# A nanobody against glycine cleavage system H protein

The site on this gammaproteobacterial glycine cleavage system H protein mixes acidic side chains with prolines and other nonpolar residues. A binder has to cover the greasy surface without stripping water from carboxylates that it cannot supply with hydrogen bonds.

Target sequence: MSNLPPQLRYTESHSWVIFEDDVLLVGITDYAQNALGDIVFVESPEDGMHYQQGQQIGMIESVKTGSDIYAPVTGKVVDVNEALINSPELINEDPYSAWIYKILPASKVEIEQLLTAKDYLNLINKN

Starting nanobody (VHH): EVQLVESGGGVVQPGGSLRLSCVASRITSSLTIMAWYRQTPGNQRDWLATILLINFTTYADSVKGRFTVSRDNAKNTVYLQMNSLRPEDTALYYCRDGVRNYWGQGTLVTVSS

In silico complex, binder last:
């Protein structure tokens, strides 16, 4: 059984999204970190830059492979998680506490289109 | 800036229980992601448990079933209930605000016969 917080929103590219203080905290799911294996590097987005929904916003590198990460919504990156510079393995330890960046969304519409935990669970079970 | 103060550490025999508290002050927003870690001399801090604002919890395999994290949002307090303690649980225990990357000063737990 996948460990999926029921109150978070998800993307088809395996990001989780949590709303705090008018911004979204974004990380990768337990499913994604398991598939990647031991994470050794996180290429975070550039703080202050704007991204379109679905645009590549960074990359995660493991001992096995690299994986691009994509913006869940159109918006402006307003913070990056400095803890992941020295400790990328936090994503493996507890993916739902290891946010990668904060993004200020341009619109609530895109947030409402994100997958629920149920929809995401169905996605990863069919693939 | 948030302040985190851990308490409840002490000396306990194997098989015993302790309850740690982490009181947060000087907060300007919700404590969305709160976590417990521990550290033994000469080692990095090990993650133990996380609790989200909505009471979703996750645990490291080494403590699952023995430790329980909980929170009282009215008191801005996070707890770690530690049961069935073993000598290898001896460590300095830290509370962490995972959003702001802030750490408390730690509280010492010693498990010895």
């Amino acid at each position: 059984m996948s460990n999926l917080p029921p109150q978070l929103r998800y993307t088809e590219s395996h990001s989780w999204v949590i709303f705090e203080d008018d911004v979204l905290l974004v990380g990768i799911t337990d499913y994604a970190q398991n598939a990647l294996g031991d994470i050794v590097f996180v290429e975070s987005p550039e703080d202050g830059m704007h991204y379109q929904q679905g645009q590549q916003i960074g990359m995660i590198e493991s001992v096995k492979t690299g994986s691009d990460i994509y913006a869940p919504v159109t918006g402006k990156v307003v913070d990056v998680n400095e803890a992941l510079i020295n400790s990328p393995e936090l994503i493996n330890e507890d993916p739902y506490s290891a946010w990668i960046y904060k993004i200020l969304p341009a619109s609530k519409v895109e947030i409402e289109q994100l997958l629920t935990a149920k929809d995401y669970l169905n996605l990863i079970n069919k693939n | 800036e948030v302040q985190l103060v851990e308490s409840g550490g002490g000396v306990v025999q194997p098989g015993g229980s302790l309850r740690l508290s982490c009181v947060a002050s000087r907060i300007t927003s919700s404590l969305t992601i709160m976590a417990w870690y521990r550290q033994t001399p000469g080692n990095q801090r090990d993650w133990l448990a996380t609790i989200l604002l909505i009471n979703f919890t996750t645990y490291a395999d080494s403590v699952k079933g023995r430790f329980t994290v909980s929170r009282d949002n009215a008191k801005n307090t996070v707890y770690l209930q530690m049961n069935s303690l073993r000598p290898e649980d001896t460590a300095l225990y830290y509370c962490r605000d995972g959003v702001r990357n802030y750490w408390g000063q730690g509280t010492l737990v010693t498990v010895s016969s």

All structures and binding changes were computed, with none measured in the lab. Residues are numbered sequentially along each chain, not by an antibody scheme, and each variant was made from the running best.

## Across the three CDR loops

The first variant changed binder Thr32 to Ile, Phe56 to Trp and Val99 to Ala, one substitution per CDR, and predicted binding was stronger. Ile32 gave up threonine's hydrogen bond to target Glu20 but still lay against Ile18 and Glu20, and it also reached Leu25. Trp56 covered the same target stretch as the phenylalanine, Asn3 to Pro6. Ala99 traded contact with target Leu25 for a backbone hydrogen bond to Lys102, while binder Ser30 gained hydrogen bonds to target Glu20 and Asp21. Better nonpolar coverage may have contributed, though no substitution could be credited alone. All three were carried forward.

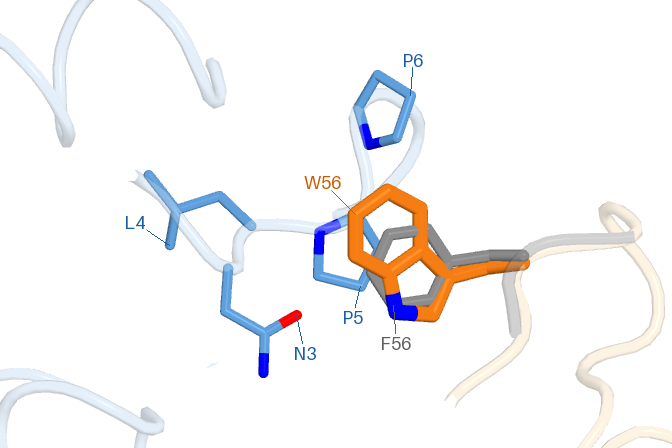
Phe56 to Trp beside target Asn3 to Pro6, with the old side chain gray, the new one orange and target residues blue. Each close-up shows one of several predicted models, with close polar atoms joined by dashes; a bond that most other predictions lack is treated as absent in the text.

With Ser30 to Tyr and Ile33 to Pro in CDR1, plus Leu52 to Phe in CDR2, computed binding went down sharply. Ser30 had bonded to the target's acidic pair, Ile33 had rested on target Ser97, and Leu52 had grazed target Tyr96. The new complex could not be modelled reliably, so crowding by the rings or distortion by proline remained conjecture.

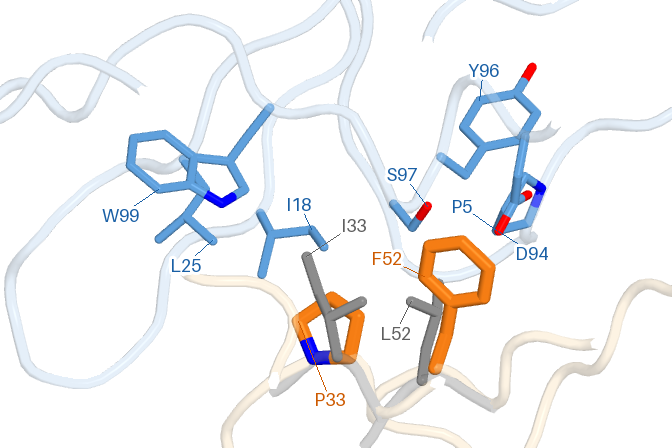
Leu52 to Phe and Ile33 to Pro, overlaid on the earlier pose near target Pro5, Ile18, Tyr96 and Ser97.

Gly98 to Ala, in CDR3, was predicted to improve binding. The backbone hydrogen bond to target Trp99 persisted. Elsewhere, binder Ile33 gained contact with target Ile18, binder Trp56 exchanged target Leu4 for Tyr96, and binder Thr58 lost its hydrogen bond to target Asp94. Alanine restricts the backbone more than glycine and may have steadied the loop. This variant became the running best.

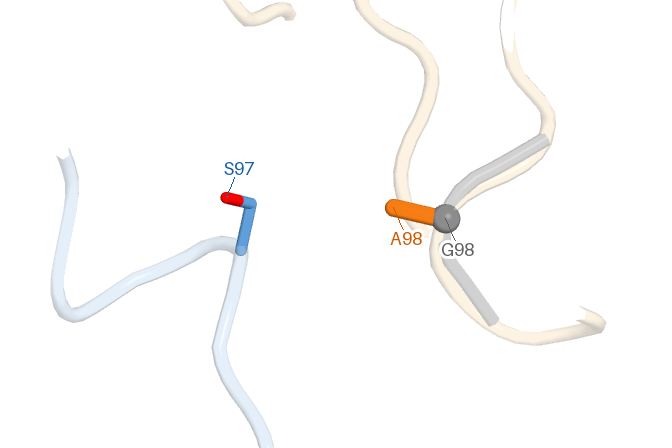
Gly98 to Ala beside target Ser97.

## CDR2 and the base of CDR3

Predicted affinity fell steeply when Ser30 to Glu, Leu52 to His and Arg96 to Ile were combined. In the running best, Leu52 sat against target Pro5, and Arg96 in CDR3 only brushed target Ala83 and Leu90. No dependable binding geometry emerged. Glutamate may have been repelled by target Glu20 and Asp21, but the three effects could not be separated.

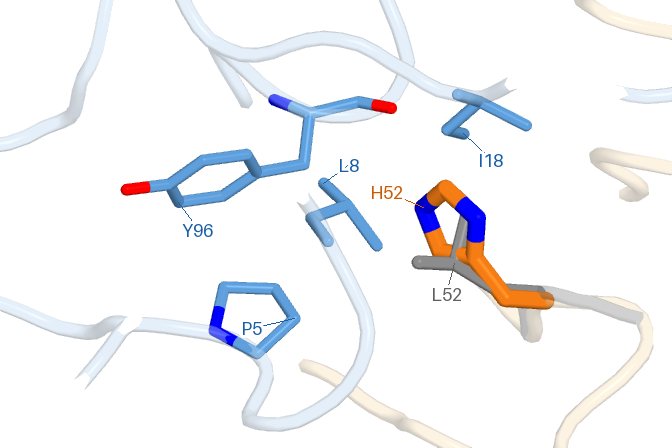
Leu52 to His, overlaid on the earlier pose near target Pro5, Leu8, Ile18 and Tyr96.

On its own, Arg96 to Lys was expected to hurt binding. Lysine kept the positive charge but held no consistent target contact, losing arginine's light touch on target Ala83 and Leu90. Such marginal contacts explained the decline poorly.

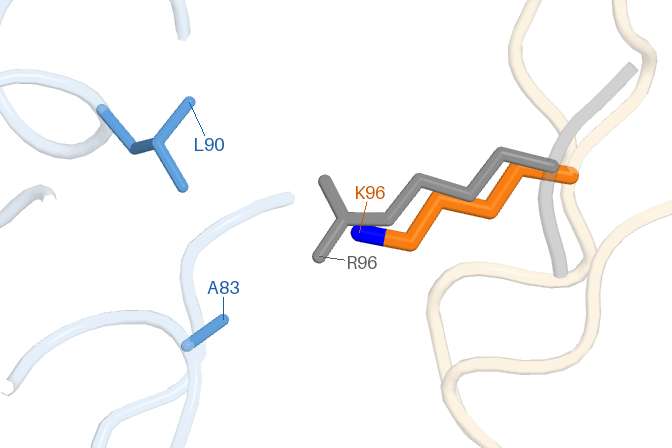
Arg96 to Lys near target Ala83 and Leu90.

Leu52 to Glu made predicted binding far weaker. Leucine had met the ring of target Pro5, whereas the variant had no trustworthy placement on the target. A likely cause was the cost of removing water from a carboxylate in nonpolar surroundings.

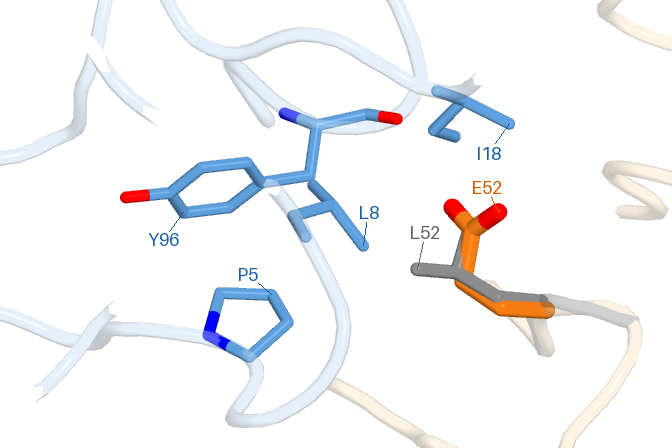
Leu52 to Glu, overlaid on the earlier pose near target Pro5, Leu8, Ile18 and Tyr96.

Ser30 to Tyr, Thr50 to Asn and Trp56 to His together were predicted to impair binding severely. In CDR2, Thr50 had hydrogen-bonded to target Asp94, and Trp56 had spanned target Asn3, Pro5 and Tyr96. Histidine offers less nonpolar surface than tryptophan, but the variant's structure was too uncertain to assign a cause.

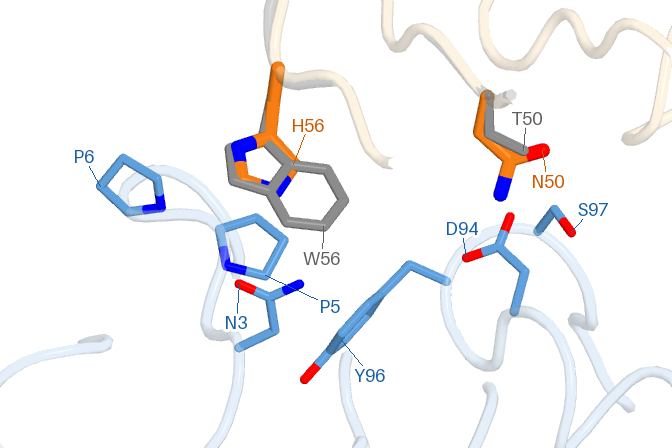
Trp56 to His and Thr50 to Asn, overlaid on the earlier pose near target Asn3, Pro5, Asp94 and Tyr96.

## Where CDR1 and CDR2 meet

Ser30 to Arg, Ile33 to Leu and Leu52 to Ile left computed binding about level. Arg30 replaced serine's hydrogen bonds with a salt bridge to target Glu20, Leu33 kept the contacts with target Ile18 and Ser97, and Ile52 lay on target Tyr96 instead of Pro5. Binder Ile32 lost target Ile18, and contact with target Gln7 passed from binder Ile54 to Leu53. Keeping a hydrogen-bond donor and two aliphatic side chains apparently preserved the essential chemistry. The substitutions were not carried forward.

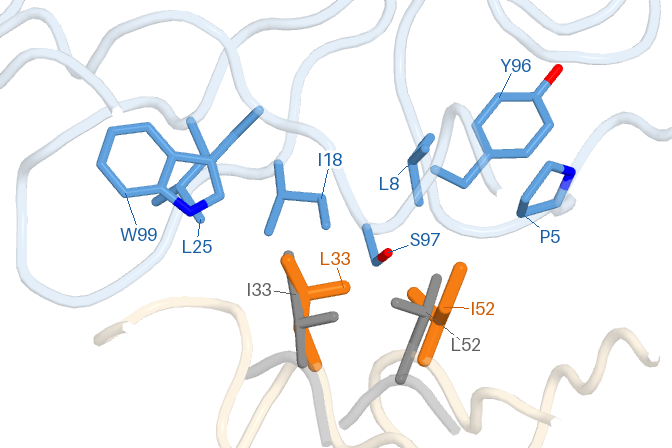
Ile33 to Leu and Leu52 to Ile among target Pro5, Ile18, Tyr96 and Ser97.

After Leu52 to Tyr, predicted affinity fell a long way. The side chain left target Pro5 for Gln7 and Tyr96, hydrogen-bonding to the latter's backbone, and binder Arg100 gained a salt bridge to target Glu20. However, binder Ser30, Ile33 and Trp56 respectively lost a hydrogen bond to target Glu20, contact with Ile18 and contact with Tyr96. The larger ring seemed to make its contacts at its neighbours' expense.

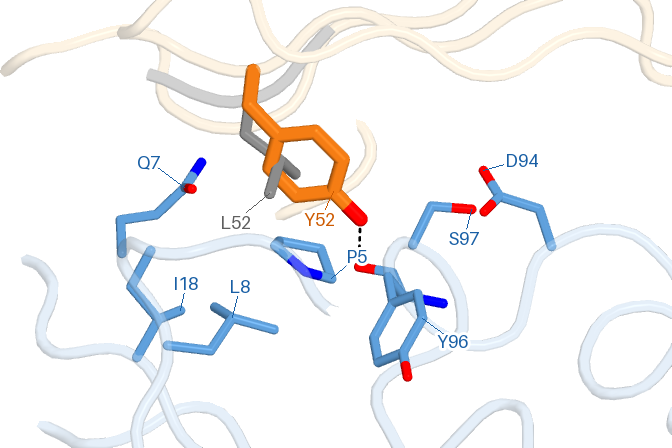
Leu52 to Tyr among target Pro5, Gln7, Ile18 and Tyr96.

A variant carrying Ile33 to Leu, Leu52 to Pro and Trp56 to Tyr had much weaker predicted binding. These positions had covered target Asn3, Pro5, Ile18, Tyr96 and Ser97, and their new contacts could not be established. Since Leu33 had been tolerated in another combination, proline's backbone constraint and the smaller ring at position 56 were the likelier causes.

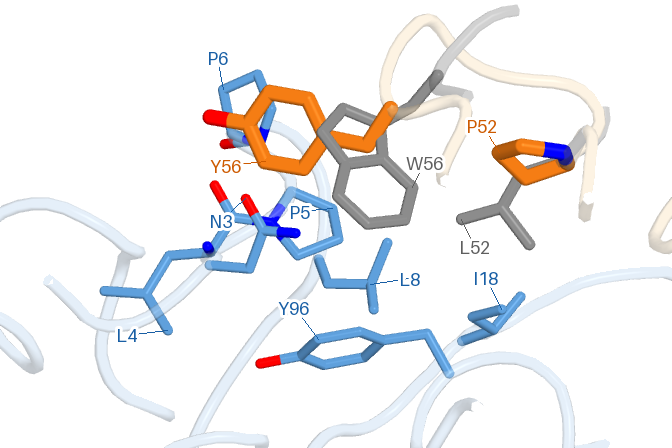
Trp56 to Tyr and Leu52 to Pro, overlaid on the earlier pose near target Asn3 to Pro6 and Tyr96.

The combination of Ile33 to Gln, Thr50 to Ile and Arg96 to Phe was expected to hurt binding greatly. It put an amide where isoleucine had met target Ile18, removed the hydroxyl available to target Asp94, and took a charge from CDR3. Any of these could have mattered, and no credible bound arrangement was found.

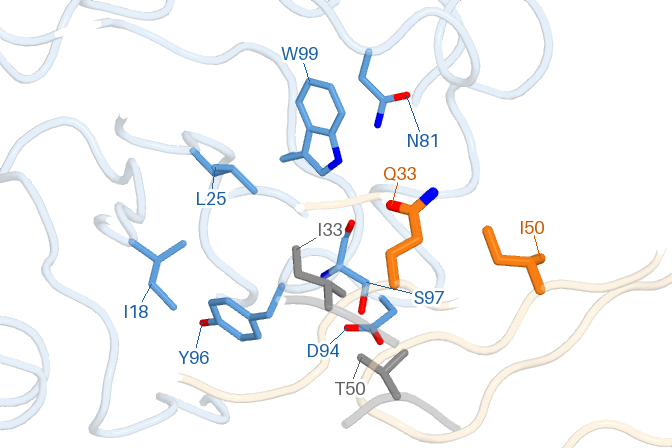
Ile33 to Gln and Thr50 to Ile with target Ile18, Asp94 and Ser97.

## CDR3 beside target Trp99

Changing binder Ala98 to Val sent computed binding far down. Valine kept the backbone hydrogen bond to target Trp99 and added contact with Ser97, while binder Thr58 regained its bond to target Asp94. Target Glu20 gained a salt bridge to binder Arg100, but lost its hydrogen bond to Ser30 and lay close to the binder's like-charged Asp97. Binder Ile33 and framework Trp47 also parted from target Ile18 and Glu93, respectively. The branched side chain was probably too bulky to fit without shifting the interface.

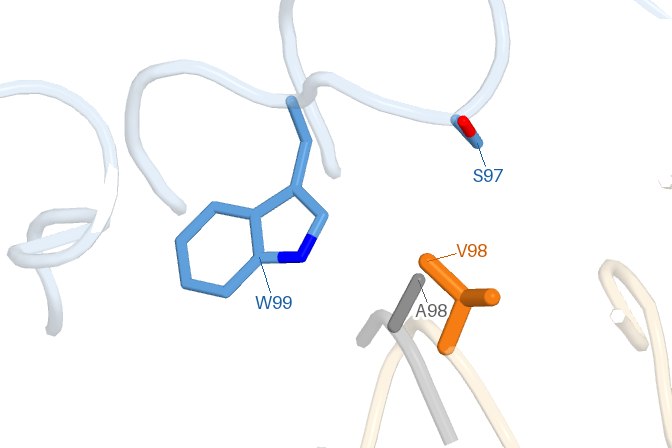
Ala98 to Val beside target Ser97 and Trp99.

## The acidic pair and the target's N-terminal loop

Binder Ser30 to Asn made little difference to predicted binding. Asparagine kept a hydrogen bond to target Glu20 but none to Asp21, suggesting that Glu20 was the more important partner. Serine stayed in the running best.

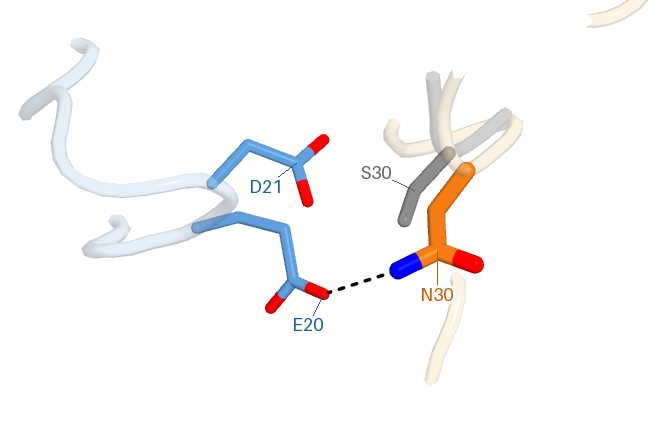
Ser30 to Asn beside target Glu20 and Asp21.

Leu52 to Gln was predicted to impair binding heavily. Leucine had rested on target Pro5, but with glutamine the nanobody could not be placed with confidence. As glutamine is neutral, polarity even without charge appeared to suit this position poorly.

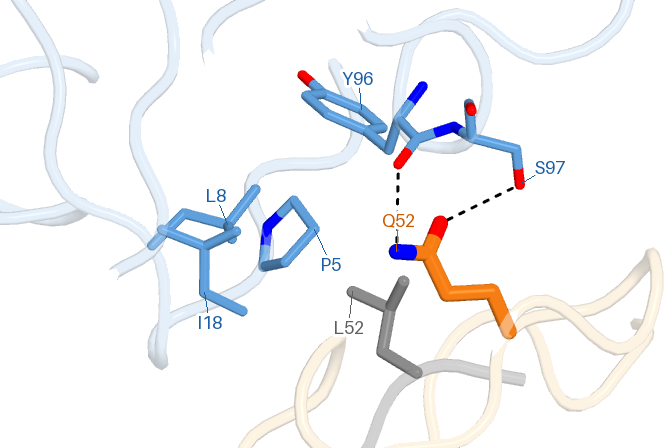
Leu52 to Gln, overlaid on the earlier pose near target Pro5, Leu8, Ile18 and Tyr96.

With Ser30 to Val, predicted affinity fell sharply. Valine's side chain cannot hydrogen-bond, and the residue made no lasting contact where serine had engaged target Glu20 and Asp21. Binder Ile32 and Ile33 both lost target Ile18. New contacts from binder Leu52, Ala99 and Arg100 to target Gln7, Trp99 and Glu20, respectively, evidently did not compensate. A polar link at position 30 may have held CDR1 against the nonpolar patch.

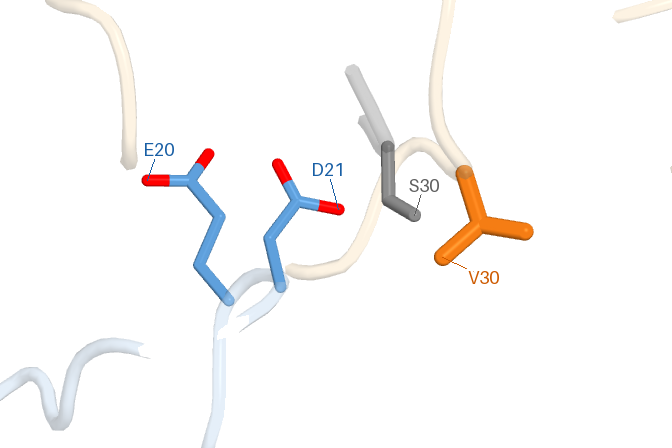
Ser30 to Val beside target Glu20 and Asp21.

With Ile54 to Thr in CDR2, predicted affinity rose. Both side chains lay against target Gln7, so the contacts did not explain the gain, although a smaller, more polar residue may have been a better neighbour for that amide. The substitution was kept.

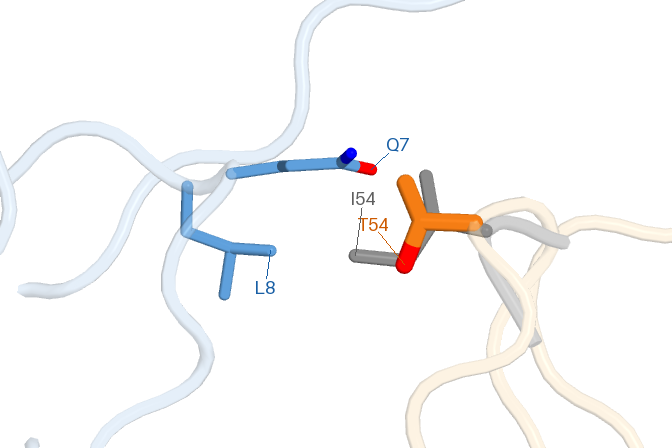
Ile54 to Thr beside target Gln7 and Leu8.

## The whole interface

The overall best design carried Thr32 to Ile, Ile54 to Thr, Phe56 to Trp, Gly98 to Ala and Val99 to Ala. Its interface was modelled with confidence, and its predicted binding was far stronger than that of the starting nanobody.

Final sequence: EVQLVESGGGVVQPGGSLRLSCVASRITSSLIIMAWYRQTPGNQRDWLATILLTNWTTYADSVKGRFTVSRDNAKNTVYLQMNSLRPEDTALYYCRDAARNYWGQGTLVTVSS

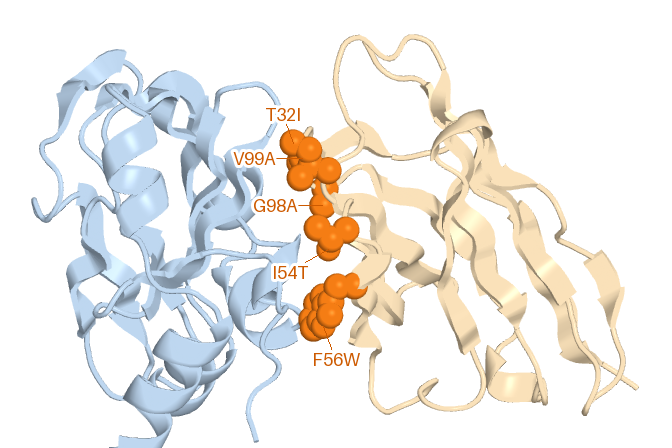
The final complex, with the target pale blue, the binder pale orange and side chains that differ from the start as orange spheres.

The predictions favored a nonpolar centre, with binder Ile32 and Ile33 over target Ile18, a medium-sized aliphatic residue at position 52 near target Pro5, and a broad aromatic at 56 across the target's N-terminal loop and Tyr96. Around it they favored a hydrogen-bond donor such as serine or asparagine at 30 for target Glu20, threonine at 54, and alanines at 98 and 99, whose backbones bonded to target Trp99 and Lys102. Support for Ile32, Trp56 and Ala99 came only as a group. The best design also retained binder Trp47 against target Glu93 and Asp94, and hydrogen bonds from binder Thr50 and Asn101 to target Asp94 and Asn81, none tested alone.

The predictions disfavored glutamate, glutamine or tyrosine at 52, valine at 30 or 98 and, less strongly, lysine at 96. An added hydrogen bond or salt bridge was not expected to help when it came with the loss of both CDR1's hydrogen bond to target Glu20 and its close fit against Ile18.